# An antibody Fv against a Streptomyces N-acetyltransferase

The starting design was an antibody Fv, a pair of heavy and light variable domains, set against an N-acetyltransferase from Streptomyces. All structures and binding effects described here were computed, and none was measured.

Target sequence: MTEIRDDRPHGRIEAYEDGRGVGHISYFVLDGDPSALVAVHTVVEPAHEGKGVASSLVREFYAMAVRDGLAVVPLCPYAAKWAERHPDEAPAAPPELVQAAKAQLASDPRTW

Starting design: VH: QITLKESGPTLVKPTQTLTLTCTVSGFSLTEYIVHWIRQPPGKALEWLGVIFASGKKKYNAAFMSRLTITKDNSKNQVVLTMNNMDPVDTATYYCARADLVSYFFDYWGQGTLVTVSS VL: DIQMTQSPSSLSASVGDRVTITCKASQDIIIRVAWYQQKPGKAPKLLIYDAKNRDTGVPDRFSGSGYGTDFTFTISSLQPEDIATYFCQQVYSLPDTFGQGTKLEIK

Here is the predicted structure of the unmutated complex.
């Protein structure tokens, strides 16, 4: 029913229903040791709100990071709250990576 | 506790240069971005500009010929300089912190009214 | 620049009434709108961000909705302390731009 696809070159993990996009997480890759995926923005189409799309996106985002040996820095509010509620699925990022992610966002303008 | 406070002159004569200082507390200017916004009496807010952590600056095109924003991270200060003031520049001037990912202004200074008249 | 057209410019309502204010963006901004409350002589206070999310400590009677170009802000049951000017802001692209505001009064 809901399919989740990663578009790493464009920094988006997208949710589809019946071939139609219904939500996404925007992210960027932070190089480091370990490297990290930084979640910046979570969007769900209004008609699909309250159906677990955002939760499924964040869960898959963490699962994908684990498979790729990457840390996750959940800077978007939804992902941060989700991570607090799911500590077994959402390992905390080292503080140094969180600080580096914030510094990168503060140094460059973003289109979102 | 996060605070921002604008300081500087409240009365400026036409053609003079306005300098306002935003002093921040409770967060680092290396991690968060402070913007300048103004509000003419009875009118809508006008975004003036921002300086990013990289030192890159963005200014509203309507003001960019006479506007400079600088900062000193160690002093927790963001400074607005506006040349060639005119009575139409009379406004309350605010500094505000933007959330890094959502871009909304979650903390504002109290504002300072700057009157431009002879 | 993105223009934010807000309506109405003023509104008078009774305590307990449902109040609705709208903003229209001159281009598609997805959900990138905020709503602020401003009382006389005070700095704006953020109420709603990204169209529908309440900021911390904002009462449940304040809500927002919209997607694309048309956005709505609602007070479900007006209280005396809600007398203020309300306005929207787009954050889709710089320069940030603001609606002209709606002055809300209790009759």
């Amino acid at each position: 029913m809901t399919e989740i696809r990663d578009d790493r070159p464009h920094g988006r993990i997208e949710a589809y229903e019946d071939g139609r996009g219904v939500g996404h997480i925007s992210y960027f890759v932070l190089d480091g040791d370990p490297s990290a995926l930084v979640a910046v923005h979570t969007v769900v189409e209004p008609a699909h709100e309250g159906k677990g799309v955002a939760s499924s996106l964040v869960r898959e985002f963490y699962a994908m990071a684990v498979r790729d040996g990457l840390a996750v820095v959940p800077l978007c509010p939804y992902a941060a709250k989700w991570a607090e509620r799911h500590p077994d699925e959402a390992p905390a990022a080292p503080p140094e990576l969180v600080q580096a992610a914030k510094a990168q966002l503060a140094s460059d303008p973003r289109t979102w | 506790q996060i605070t921002l406070k604008e300081s500087g002159p409240t009365l400026v004569k036409p053609t003079q240069t306005l300098t306002l200082t935003c002093t921040v507390s409770g967060f680092s200017l290396t991690e968060y971005i402070v913007h300048w916004i103004r509000q003419p009496p009875g009118k809508a807010l006008e975004w003036l500009g921002v300086i990013f952590a990289s030192g890159k600056k963005k200014y509203n095109a309507a003001f960019m010929s006479r506007l400079t924003i600088t900062k000193d991270n160690s002093k927790n200060q963001v400074v607005l300089t506006m040349n060639n003031m005119d009575p139409v520049d009379t406004a309350t001037y605010y500094c505000a912190r933007a959330d890094l990912v959502s871009y909304f202004f979650d903390y504002w200074g109290q504002g300072t009214l700057v009157t431009v008249s002879s | 620049d993105i223009q934010m057209t807000q309506s109405p410019s003023s509104l008078s309502a009774s305590v307990g009434d449902r109040v609705t204010i709208t903003c229209k963006a001159s281009q598609d901004i997805i959900i990138r709108v905020a709503w602020y409350q401003q009382k006389p002589g005070k700095a704006p206070k953020l109420l709603i961000y990204d169209a529908k999310n309440r900021d911390t400590g904002v009462p449940d009677r304040f809500s927002g909705s919209g997607y694309g170009t048309d956005f709505t802000f609602t007070i479900s049951s007006l209280q005396p302390e809600d007398i203020a000017t309300y306005f929207c802001q787009q954050v889709y692209s710089l320069p940030d731009t603001f609606g002209q505001g709606t002055k809300l009064e209790i009759k």

Residues are numbered sequentially along each chain, not by an antibody scheme. The heavy chain lay mainly along the target's last helix and the tail beyond it. In CDR-H2, heavy A53 and S54 hydrogen-bonded to the backbone of target A106 and S107, while heavy F52 and K56 rested on target P109. In CDR-H3, heavy L100 met the helix and heavy V101 reached target V40 and L75. The light chain covered the neighboring surface, including target V43, P46, E49 and W112.

Each candidate was made from, and compared with, the best design up to that point, called the parent sequence.

## The heavy-chain loops along the helix and tail

The first candidate carried heavy Y103K, replacing a CDR-H3 tyrosine that only grazed target W112. By the model, it was far more likely to bind, and it became the parent sequence. The lysine lay against W112, light I31 gained contact with target H41, and heavy L100 lost target L105. A slender, flexible side chain probably fitted beside the tryptophan better than a rigid ring.

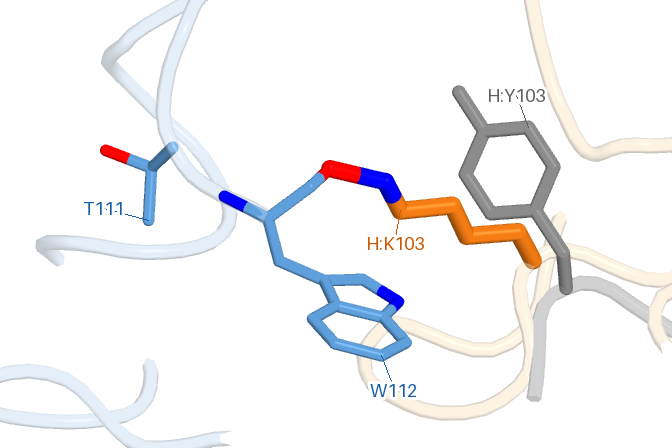
Heavy Y103K is shown with the old side chain in gray, the new one in orange, and target T111 and W112 in blue. Here and below, any dashes link polar atoms that lie close in one sampled model; the text follows the consensus of the predictions, so the two can differ.

Heavy L100M changed the leucine that rested on target K102 and A106. Predicted binding became far less likely, and the leucine stayed. The model could not place this Fv reliably, leaving no new contacts to examine. The helix surface may prefer a compact, branched side chain to flexible methionine.

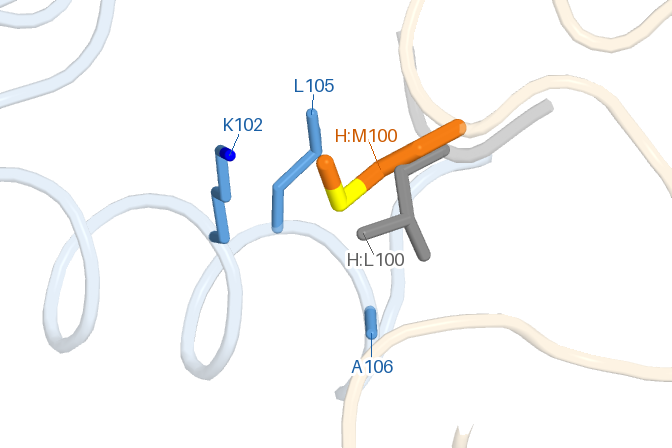
Heavy L100M is shown with target K102, L105 and A106.

Heavy F52Y/S54F altered both the ring on target P109 and the serine bonded to the backbone of target S107. The model judged the pair far less likely to bind and found no dependable arrangement for the complex. Phenylalanine cannot make serine's side-chain hydrogen bond, and both mutations added bulk, but their effects could not be separated.

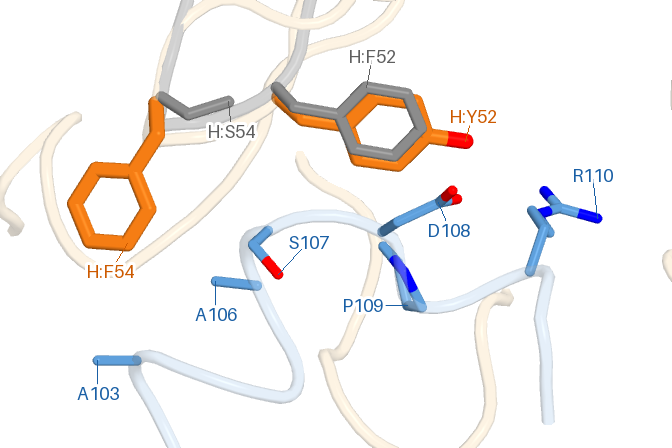
Heavy F52Y/S54F appears beside target A103 and A106 through R110.

Heavy A53W enlarged an alanine that touched target A106 and shared a backbone-to-backbone hydrogen bond with it. This candidate was less likely to bind, by the model. The tryptophan kept that bond and also reached target A103 and S107, but light K52 lost a salt bridge to target E49. Accommodating the ring may have shifted the Fv at a cost that the added contacts did not repay.

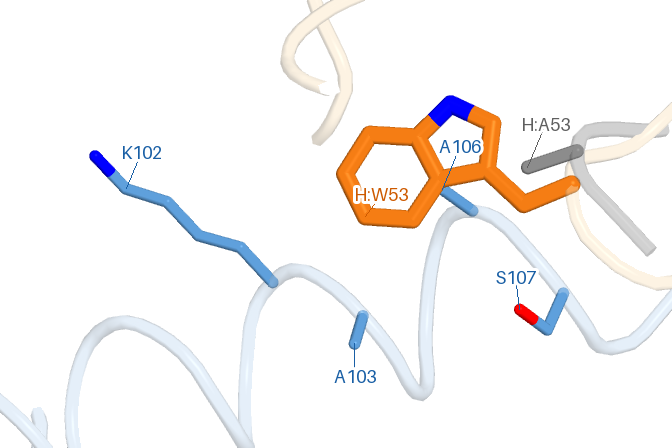
Heavy A53W is drawn with target K102, A103, A106 and S107.

In heavy F52I/L100E, isoleucine replaced the ring on target P109, and glutamate replaced the leucine on target K102 and A106. The computed likelihood of binding fell sharply, and no trustworthy structure emerged. Putting a charge into a nonpolar contact was a plausible cause, although the isoleucine could also have contributed.

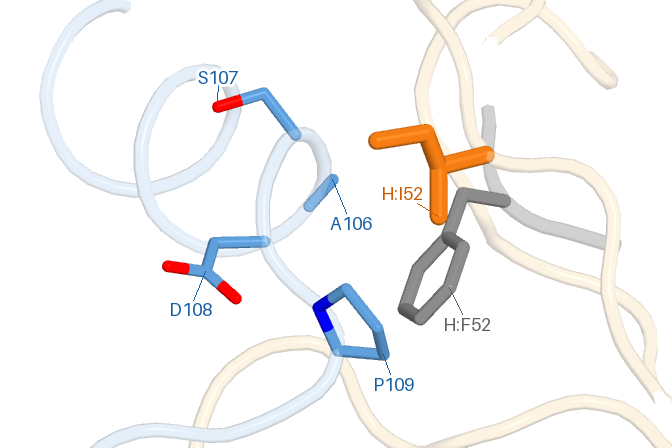
Heavy F52I is shown near target A106, S107, D108 and P109.

Heavy F52A cut the same ring on target P109 back to a methyl group. The model rated it more likely to bind, and it joined heavy Y103K in the parent sequence. The alanine sat against target S107, D108 and P109. Heavy V50 now reached P109 too, and heavy K56 formed a salt bridge with D108. Removing bulk apparently let the target's tail settle closer to CDR-H2, so that a smaller residue improved its neighbors' contacts.

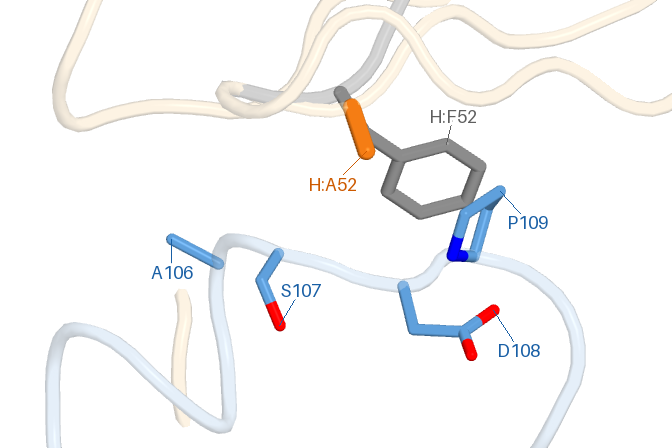
Heavy F52A is shown near target A106, S107, D108 and P109.

## The light-chain surface and the helix contacts

Light R32L/L94F changed an arginine that lay on target H41 in this parent and a leucine with no consistent target partner. Binding was far less likely, according to the model. Light L32 scarcely reached H41, while light F94 met target R110 and W112. Contacts also shifted in the heavy chain, where A52 and K56 stopped packing against target D108. Either the missing arginine or a displaced tail might have accounted for the decline.

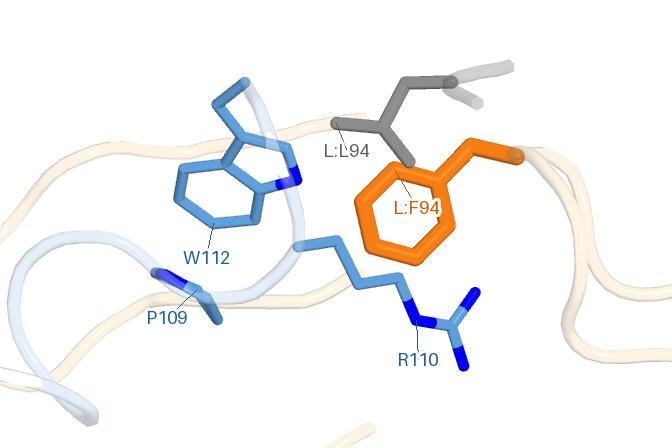
Light L94F appears with target P109, R110 and W112.

Heavy A53I/K103A replaced the alanine bonded to target A106 and the lysine lying on target W112. The candidate came out far less likely to bind in the model. Isoleucine still touched A106 but lost the backbone hydrogen bond, and heavy A103 gave up W112, merely brushing target R110. Both losses could have mattered.

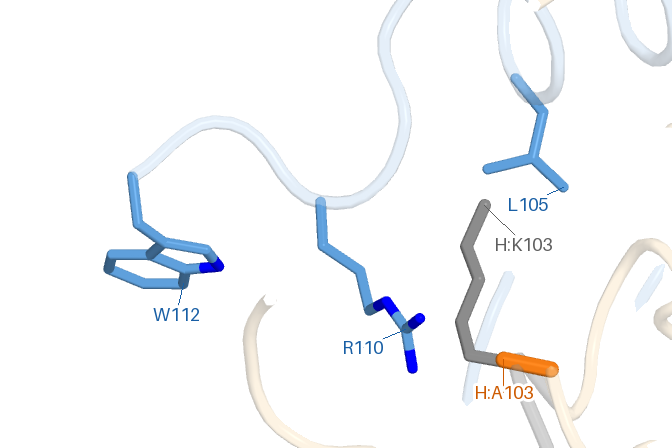
Heavy K103A is drawn with target L105, R110 and W112.

Heavy L100I exchanged the leucine, which in this parent rested on target A106, for its isomer. The predicted likelihood of binding was essentially unchanged, and the parent sequence was kept. Isoleucine leaned on target K102 instead, suggesting that either branched hydrophobic residue could find a fit on the helix.

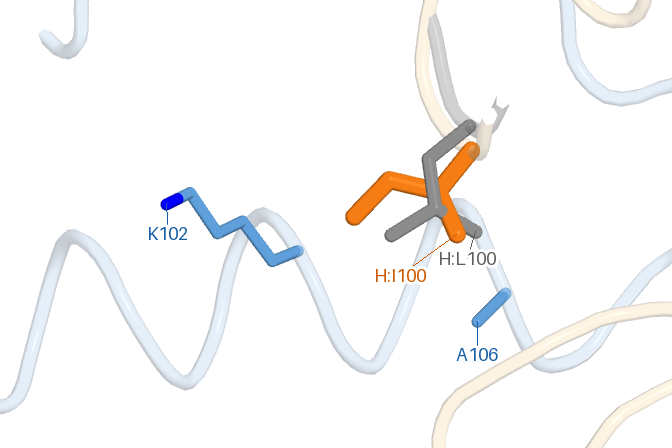
Heavy L100I is shown beside target K102 and A106.

Heavy L100D put an acid in place of that leucine on target A106. By the model, this made binding far less likely. Aspartate touched target K102, as isoleucine had, but formed no salt bridge with it. The similar contacts did not explain the different outcomes, though the cost of stripping water from a carboxylate might.

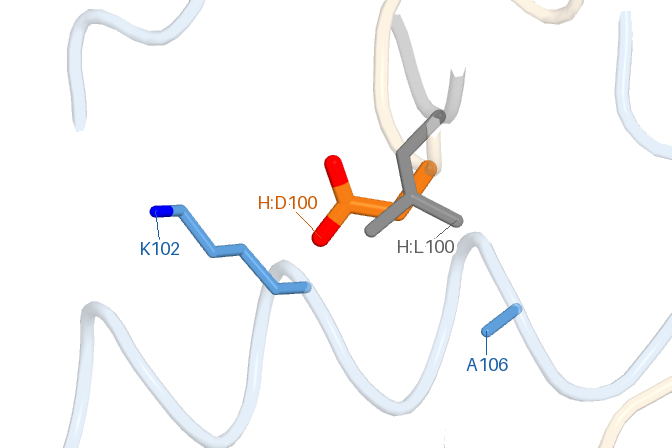
Heavy L100D is shown beside target K102 and A106.

Heavy A53Y introduced a ring where alanine lay backbone to backbone with target A106. The model found it far less likely to bind and could not settle on a placement. Together with the tryptophan and isoleucine candidates, this suggested little room at the position. Size alone did not explain why tyrosine cost more than tryptophan, which had been tried in a different parent.

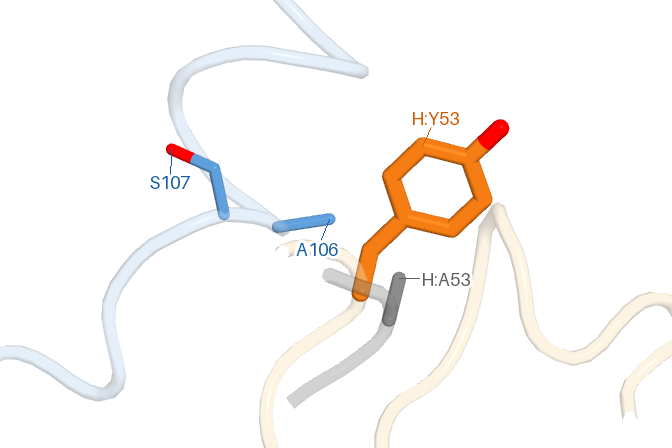
Heavy A53Y appears next to target A106 and S107.

Heavy K58S/light D50R changed a lysine at the fringe of target P109 and R110, and an aspartate hydrogen-bonded to target H41. Modelled binding was much less likely. The serine only skimmed P109. The arginine kept a bond to H41 and added one to the backbone of target T42, while light I31 lost H41. These contacts offered no clear explanation for so large a decline.

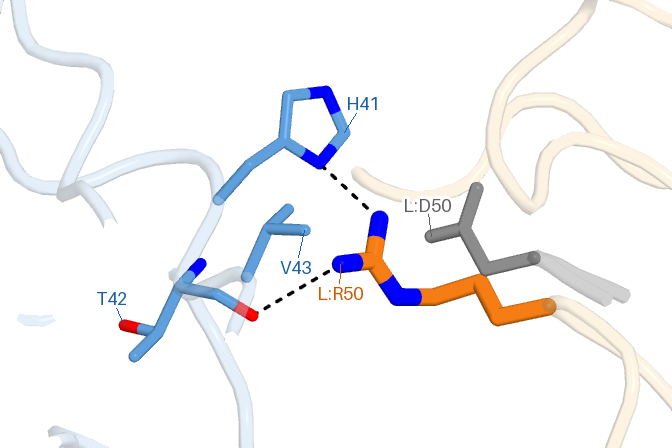
Light D50R is drawn with target H41, T42 and V43.

## Around the target's C-terminal tail

Heavy K58Y/D106E replaced the same lysine near target P109 and R110, along with a CDR-H3 aspartate that had no lasting target contact. This candidate was more likely to bind, by the model, and both mutations entered the parent sequence. The tyrosine hydrogen-bonded to target D108 and lay along D108, P109 and R110, while heavy K103 gained a bond to the P109 backbone. Heavy E106 made no regular contact either. A ring with a hydroxyl seemed suited to this mixed polar and nonpolar stretch, but neither mutation was tested alone, so the gain belonged to the pair.

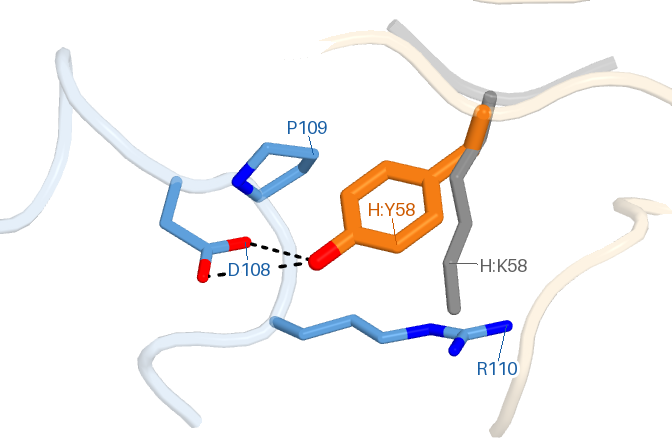
Heavy K58Y is shown with target D108, P109 and R110.

Heavy V101K changed a valine that nestled against target V40 and L75 and bonded through its backbone to target W112. The predicted chance of binding dropped steeply, and the position of the Fv became uncertain. A long, charged side chain was probably a poor match for this hydrophobic patch.

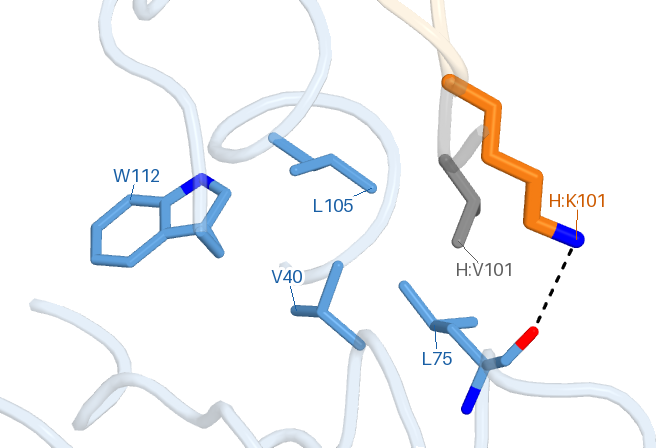
Heavy V101K appears among target V40, L75, L105 and W112.

Heavy K56N substituted a shorter, neutral residue for the lysine salt-bridged to target D108. The model considered the result far less likely to bind. Asparagine made only glancing contact with target S107. Heavy Y58 also lost its packing against D108, and heavy V101 its bond to target W112. The salt bridge may therefore have helped hold the tail in place for other residues.

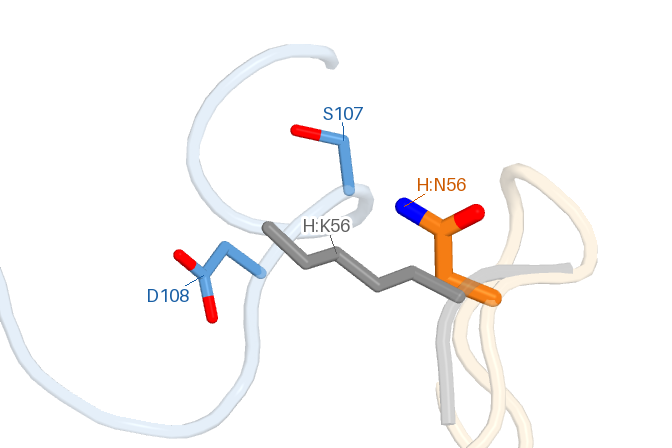
Heavy K56N is drawn beside target S107 and D108.

Light L94Y replaced a leucine that now lightly touched target P109 and R110. In the model it was about as likely to bind as the parent sequence, which was retained. The tyrosine made fuller contact with both residues, but heavy Y58 no longer packed against target D108, so gain and loss may have canceled. Tolerance of a ring here hinted that light R32L had been the costly half of the earlier pair, although both the ring and the parent differed.

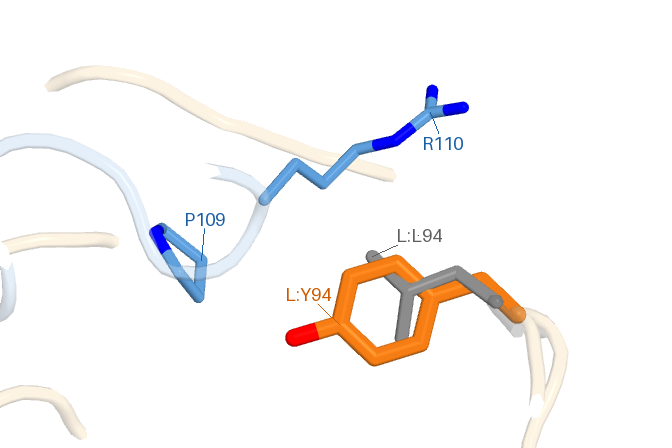
Light L94Y is shown with target P109 and R110.

Heavy A52I/K56P changed the alanine against target S107 and the lysine paired with target D108. Computed binding was far less likely, and neither mutation was kept. Isoleucine touched target S107 and P109, but proline found no stable partner, and heavy S54 lost its hold on S107. New bonds from heavy K103 to the target backbone evidently did not compensate. Loss of the salt bridge was a likely contributor, given heavy K56N, and the added bulk or rigid proline may also have distorted the loop.

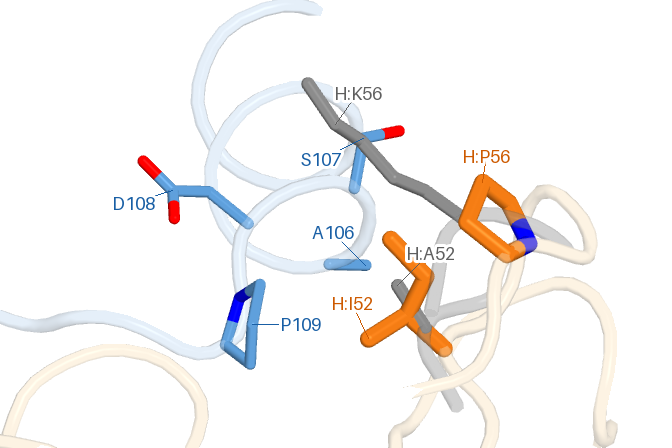
Heavy A52I/K56P appears with target A106, S107, D108 and P109.

## The interface as a whole

The highest-ranked design carried heavy F52A/K58Y/Y103K/D106E and an unchanged light chain. By the model, it was far more likely to bind than the starting design, and its interface was predicted with confidence.

Final design: VH: QITLKESGPTLVKPTQTLTLTCTVSGFSLTEYIVHWIRQPPGKALEWLGVIAASGKKYYNAAFMSRLTITKDNSKNQVVLTMNNMDPVDTATYYCARADLVSKFFEYWGQGTLVTVSS VL: DIQMTQSPSSLSASVGDRVTITCKASQDIIIRVAWYQQKPGKAPKLLIYDAKNRDTGVPDRFSGSGYGTDFTFTISSLQPEDIATYFCQQVYSLPDTFGQGTKLEIK

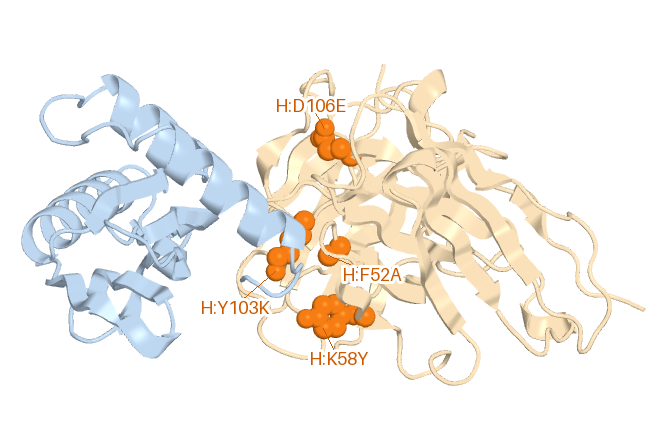
The whole final complex is shown with the target in pale blue, the binder in pale orange, and the side chains that differ from the start as orange spheres.

The predictions favored a binder that followed the target's last helix and tail closely. In CDR-H2, that meant alanine at heavy 52 and 53, with heavy A53 and S54 bonding to the target backbone, and lysine at heavy 56 to pair with target D108. Tyrosine at heavy 58, favored in combination with heavy E106, covered target D108 through R110. In CDR-H3, the preferred residues were leucine or isoleucine at heavy 100 against the helix, valine at heavy 101 on target V40 and L75, and lysine at heavy 103 beside target W112. The light chain completed the site, with I31 and D50 at target H41, R32 at target W112 and K52 at target E49, while light 94 accepted leucine or tyrosine.

The predictions disfavored bulk at heavy 53, methionine or an acid at heavy 100, lysine at heavy 101, and loss of the heavy K56 salt bridge. Extra contacts from a larger side chain were no guarantee of better predicted binding, particularly when contacts elsewhere were lost.